# Nanobody changes at the surface of a bacterial transporter

The target is a transporter from a Gammaproteobacteria bacterium.

Target sequence: MLIGIDSRLGPDLLHVLASMGHGDTLAIVDGNYPAERDAKRLVRMNGHTVSSVLEAVLTVFPIETDQVTGWVPETERDIHLDLMKQVRALGGEIVRPKDSEFYQSVKQAFAIVATTDSLLFNNIVITKGARGV

Starting nanobody, numbered sequentially along the chain: QVQLQESGGGLVQAGGSLRLSCAASGTISSNNIMGWYRQAPGKEREFVAAIRTSGLANYADSVKGRFTISRDNAKNTVYLQMNSLKPEDTAVYYCAVYALNLRKRGWEEYWGQGTQVTVSS

All structures, and every shift in binding described here, come from computation rather than measurement.

## CDR2 and the surface around target Leu90

What does p.Ala50Gln + p.Arg52Trp do, given that both original CDR2 residues touch target Leu90, and Arg52 also contacts target Leu58 and hydrogen-bonds to its backbone and that of Phe61?

The mutant is expected to reduce affinity sharply. No reliable pose emerges, so crowding near target Leu90 is only a possible explanation.

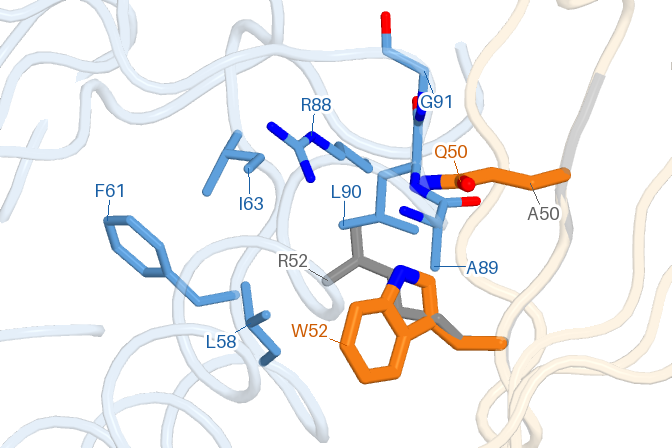
The changes p.Ala50Gln + p.Arg52Trp are overlaid on the earlier pose, with old side chains gray, new ones orange, and target residues including Leu58, Phe61 and Leu90 blue. The close-ups each come from a single predicted structure, whose polar contacts are dashed; the text goes by what most predictions agree on, which may be fewer bonds.

Binder Asn58 only grazes target Ile63, Thr65 and Leu90. How does p.Asn58Met fare?

A large reduction in affinity is expected. The binder cannot be placed with confidence, leaving the cause unclear.

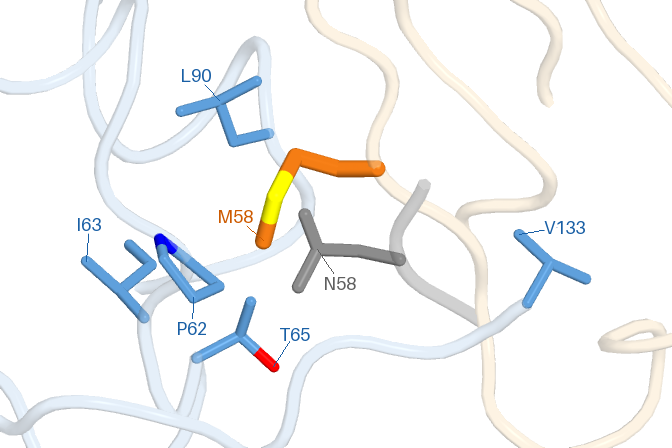
Here p.Asn58Met appears beside target Ile63, Thr65 and Leu90.

What follows from p.Ser54Asn + p.Tyr98Phe, where the serine brushes target Thr59 and the CDR3 tyrosine rests on target Ala89?

Affinity is expected to stay about the same, and neither change is kept. Binder Asn54 hydrogen-bonds to the target's Thr59 backbone and Phe98 still meets target Ala89, while binder Leu56 leaves target Val60. The tyrosine hydroxyl appears dispensable.

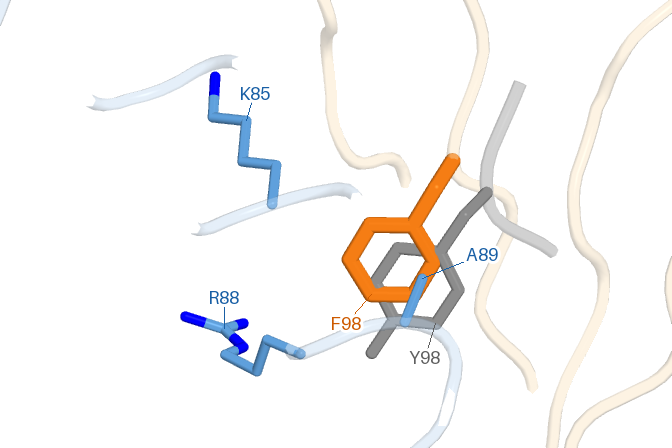
Target Lys85, Arg88 and Ala89 are shown with p.Tyr98Phe.

## CDR3 and CDR2, from target Asp78 to Leu90

In CDR3, Gly106 scarcely reaches target Asp82. What happens with p.Gly106Arg?

This change is expected to enhance affinity greatly, making the mutant the best design so far. The arginine hydrogen-bonds to the backbone of target Asp78, although binder Leu56 loses target Val60. A long, positive side chain probably suits this acidic patch.

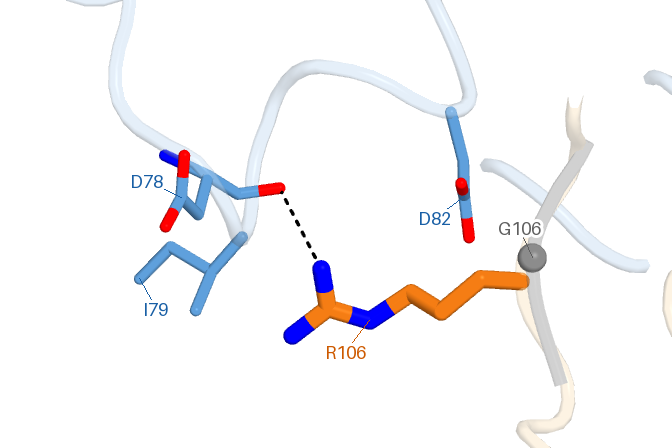
The view shows p.Gly106Arg with target Asp78, Ile79 and Asp82.

How does p.Ala50Tyr + p.Arg52Phe compare, when both old residues touch target Leu90 and the arginine bonds to the target backbone at Leu58 and Phe61?

The pair is expected to reduce affinity severely. No dependable complex is predicted; two aromatic rings may simply be too bulky here.

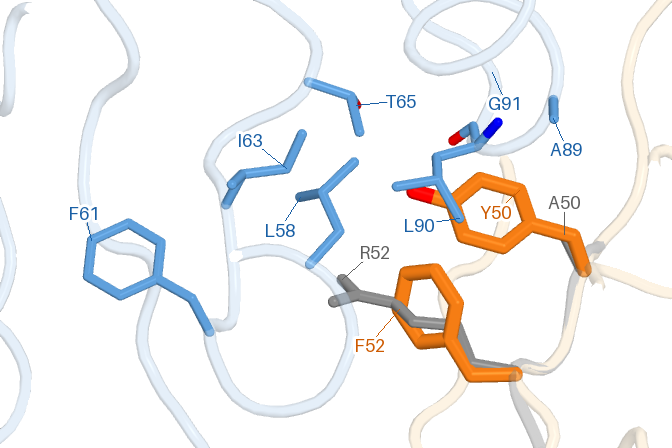
The earlier pose carries an overlay of p.Ala50Tyr + p.Arg52Phe near target Leu58, Phe61 and Leu90.

Binder Ser54 skims target Thr59. Binder Trp107 lies against target Glu55, Asp82, Lys85 and Gln86, its backbone hydrogen-bonding to Asp82 and Lys85. What does p.Ser54Gln + p.Trp107Thr do?

Reduced affinity is expected. The threonine retains the backbone bonds but packs only against target Lys85, and the glutamine leans on target Thr59. Binder Leu56 and Leu100 gain target Val60 and Glu55 respectively, while binder Tyr37 shifts its bond from the target's Arg88 backbone to Ala89. These gains probably cannot replace the broad indole surface.

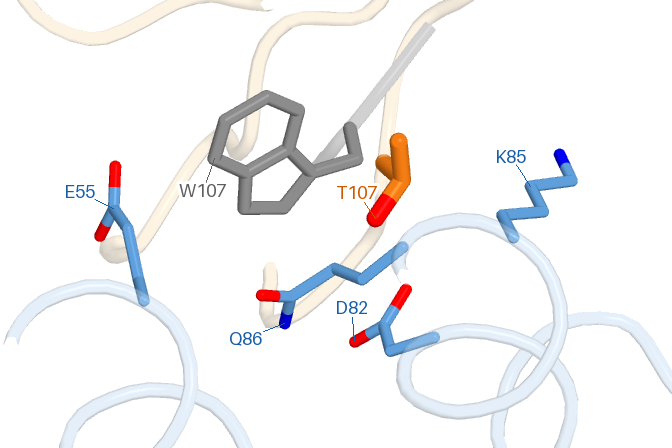
Target Glu55, Asp82, Lys85 and Gln86 accompany p.Trp107Thr.

What about p.Asn31Ile + p.Arg52Val? The CDR1 asparagine lightly contacts target Glu55 and Thr59, while the arginine touches target Leu90 and bonds to the Leu58 and Phe61 backbone.

Together they are expected to reduce affinity greatly. The isoleucine finds no stable contact, and the valine only grazes target Leu58, Thr59 and Leu90. Binder Ser54 gains a hydrogen bond to target Thr59, and binder Arg106 a salt bridge to target Asp78. However, binder Trp107 stops packing against target Lys85 and Gln86, which may outweigh both.

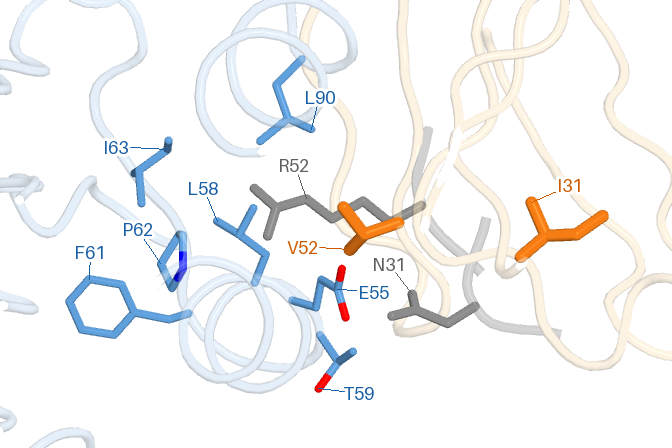
Shown are p.Asn31Ile + p.Arg52Val and target Glu55, Leu58, Thr59 and Leu90.

With binder Ala50 against target Leu90, and binder Arg106 bonded to the target's Asp78 backbone, what comes of p.Ala50Val + p.Arg106Asn?

Affinity is expected to be much reduced, and the pose is uncertain. Added bulk, lost positive charge or both could be responsible.

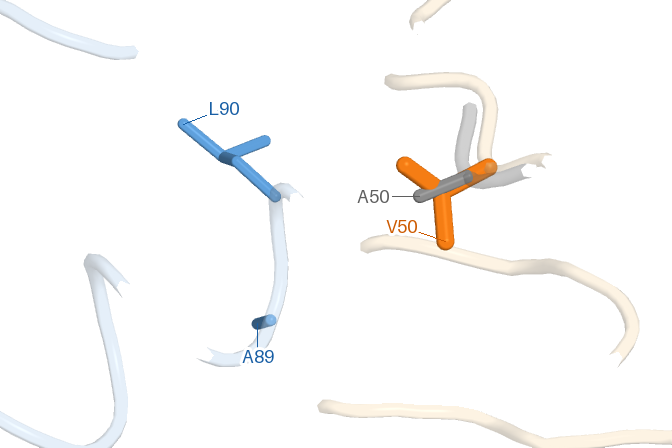
The change p.Ala50Val is drawn with target Ala89 and Leu90.

## The loops facing target Thr59 to Pro62 and Lys85 to Leu90

Binder Ser54 brushes target Thr59, and binder Leu56 rests on target Arg131. What is the effect of p.Ser54Leu + p.Leu56Phe?

It is expected to reduce affinity steeply. The new leucine hardly meets target Thr59 and Val60, and the phenylalanine only skims target Arg131. These larger hydrophobic groups apparently find no snug fit.

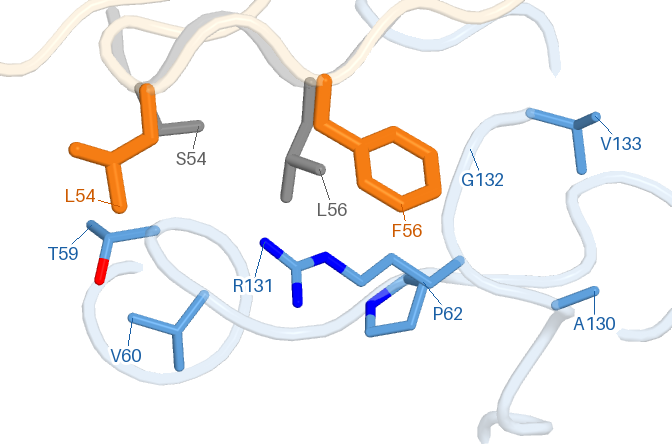
Target Thr59, Val60 and Arg131 appear with p.Ser54Leu + p.Leu56Phe.

Binder Arg52 touches target Leu90 and bonds to the Leu58 and Phe61 backbone; binder Tyr98 contacts target Lys85 and Ala89. How does p.Arg52Val + p.Tyr98Ile perform?

The mutant is expected to enhance affinity and becomes the best design so far. The valine grazes target Leu58, Thr59 and Leu90, while the isoleucine keeps the tyrosine's partners. Binder Asn31 now packs against target Glu55, and binder Ser54 against target Thr59, also bonding to its backbone. Smaller side chains may let the loops settle closer. Since p.Arg52Val fared poorly alongside p.Asn31Ile, its companion change evidently matters.

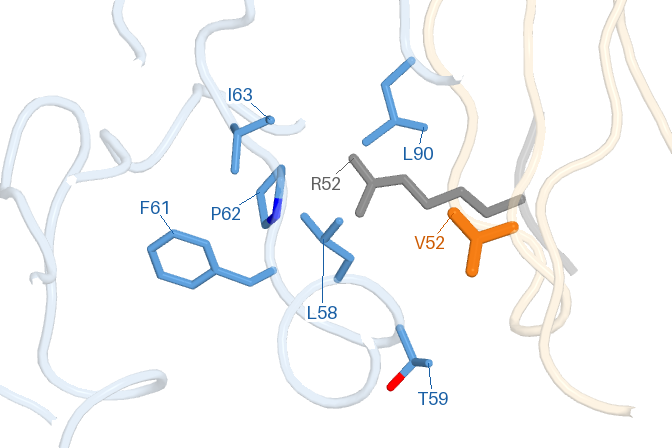
This close-up shows p.Arg52Val near target Leu58, Thr59 and Leu90.

What results from p.Leu56Ala + p.Ile98Lys, now that the leucine contacts target Phe61 and Pro62, and the isoleucine target Lys85 and Ala89?

These changes are expected to reduce affinity heavily, and no trustworthy pose results. Alanine may give up useful packing, and lysine may repel target Lys85.

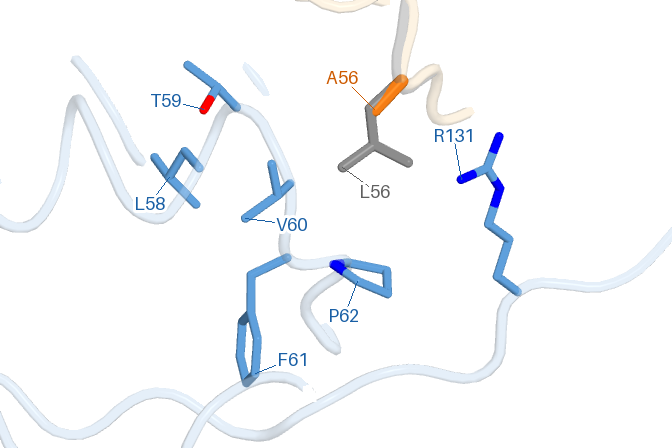
An overlay on the earlier pose shows p.Leu56Ala with target Val60, Phe61 and Pro62.

Binder Ser54 sits against target Thr59 and hydrogen-bonds to its backbone. What does p.Ser54Asp do?

On its own, it is expected to reduce affinity sharply. The binding geometry is unresolved, but aspartate adds a charge and cannot donate a hydrogen bond as serine's hydroxyl does, either of which could matter.

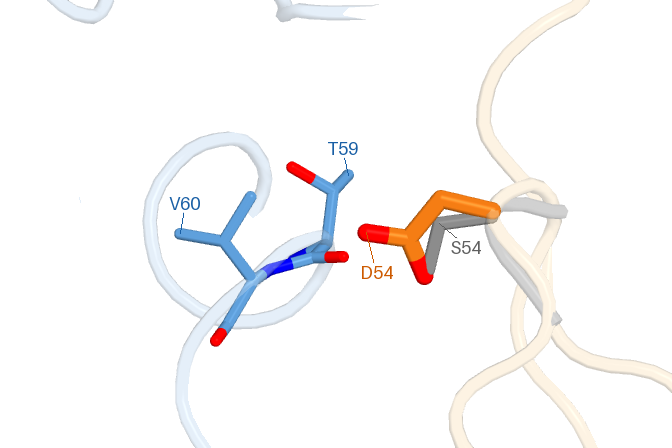
Target Thr59 and Val60 are drawn with p.Ser54Asp, superimposed on the earlier pose.

How does p.Val52Pro fare, given the valine's faint contact with target Leu58, Thr59 and Leu90?

Greatly reduced affinity is expected. Proline packs against target Leu90, but binder Ala50 loses that contact and binder Trp107 loses a hydrogen bond to target Ser51. The rigid ring may distort CDR2 and shift the binder.

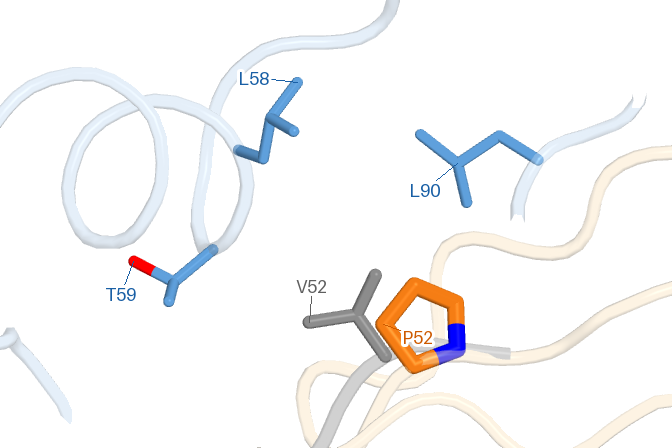
Here p.Val52Pro is seen with target Leu58, Thr59 and Leu90.

In CDR1, Ile33 lies on target Ala89 and Leu90, while binder Ser54 touches and bonds to target Thr59. What happens with p.Ile33Leu + p.Ser54Glu?

The combination is expected to reduce affinity severely and yields no convincing pose. Glutamate may share aspartate's problem, though leucine's different branching could also contribute.

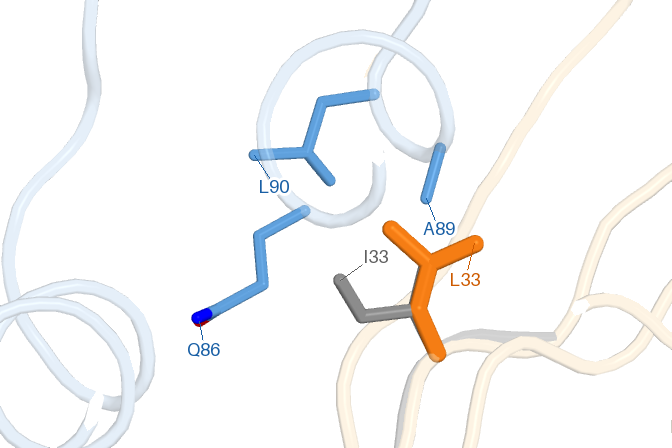
Placed on the earlier pose, p.Ile33Leu appears beside target Gln86, Ala89 and Leu90.

What of p.Leu56Pro + p.Trp107Phe? The leucine touches target Phe61 and Pro62; the tryptophan covers target Glu55, Asp82, Lys85 and Gln86 and hydrogen-bonds to target Ser51.

Affinity is expected to be essentially unchanged, so the best design so far stands. Phenylalanine preserves the packing and backbone bonds, though not the bond to target Ser51. Proline keeps only target Pro62, and binder Ser54 releases target Thr59. An aromatic ring seems to supply most of what tryptophan offers.

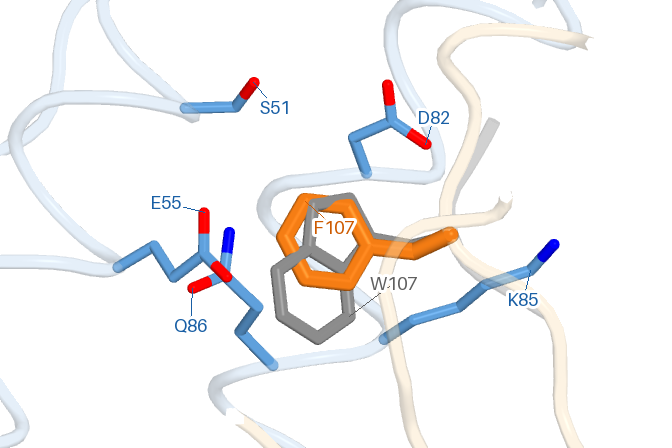
The view shows p.Trp107Phe among target Ser51, Glu55, Asp82, Lys85 and Gln86.

Binder Leu56 contacts target Phe61 and Pro62, and binder Ile98 contacts target Lys85 and Ala89. How does p.Leu56Ile + p.Ile98Thr compare?

Enhanced affinity is expected, and both changes are kept. The new isoleucine rests on target Val60 instead, while threonine retains target Lys85 and Ala89. Compact, branched side chains may fit these sites better, but neither change can be credited alone.

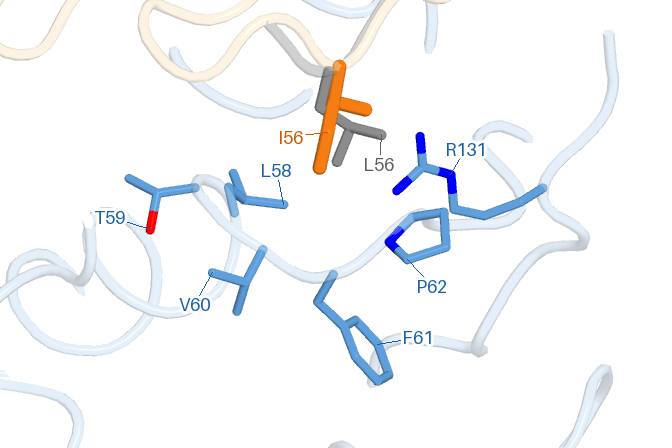
Target Val60, Phe61 and Pro62 are shown with p.Leu56Ile.

## The whole interface

The best design overall carries p.Arg52Val + p.Leu56Ile + p.Tyr98Thr + p.Gly106Arg, a combination expected to enhance affinity greatly over the start.

Final sequence: QVQLQESGGGLVQAGGSLRLSCAASGTISSNNIMGWYRQAPGKEREFVAAIVTSGIANYADSVKGRFTISRDNAKNTVYLQMNSLKPEDTAVYYCAVTALNLRKRRWEEYWGQGTQVTVSS

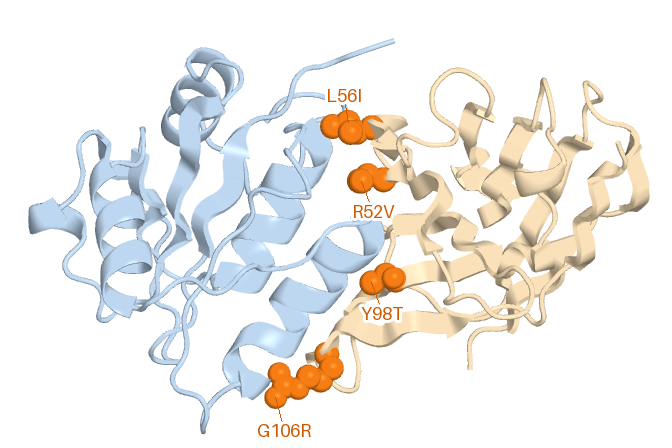
The final complex shows the target in pale blue, the binder in pale orange and the changed side chains as orange spheres.

The predictions favor a hydrophobic cluster of binder Ile33, Phe47 and Ala50 around target Leu90, with binder Tyr37 bonding to the target's Arg88 backbone. In CDR3, they favor an aromatic residue at 107 and arginine at 106. That arginine is the only individually isolated gain, and ends up in a salt bridge with target Asp82.

Around this core, the models prefer compact, branched side chains at binder positions 52, 56 and 98, although these arrive in pairs. They also retain neutral polar residues: binder Asn31 hydrogen-bonding to target Asp6 and Glu55, and binder Ser54 to the target's Thr59 backbone.

In the binder, the predictions argue against proline at 52, acidic residues at 54 and methionine at 58. Less certainly, because the evidence comes from paired changes, they disfavor enlarging Ala50, aromatics at 52 or 56, isoleucine at 31, lysine at 98 and losing the ring at 107.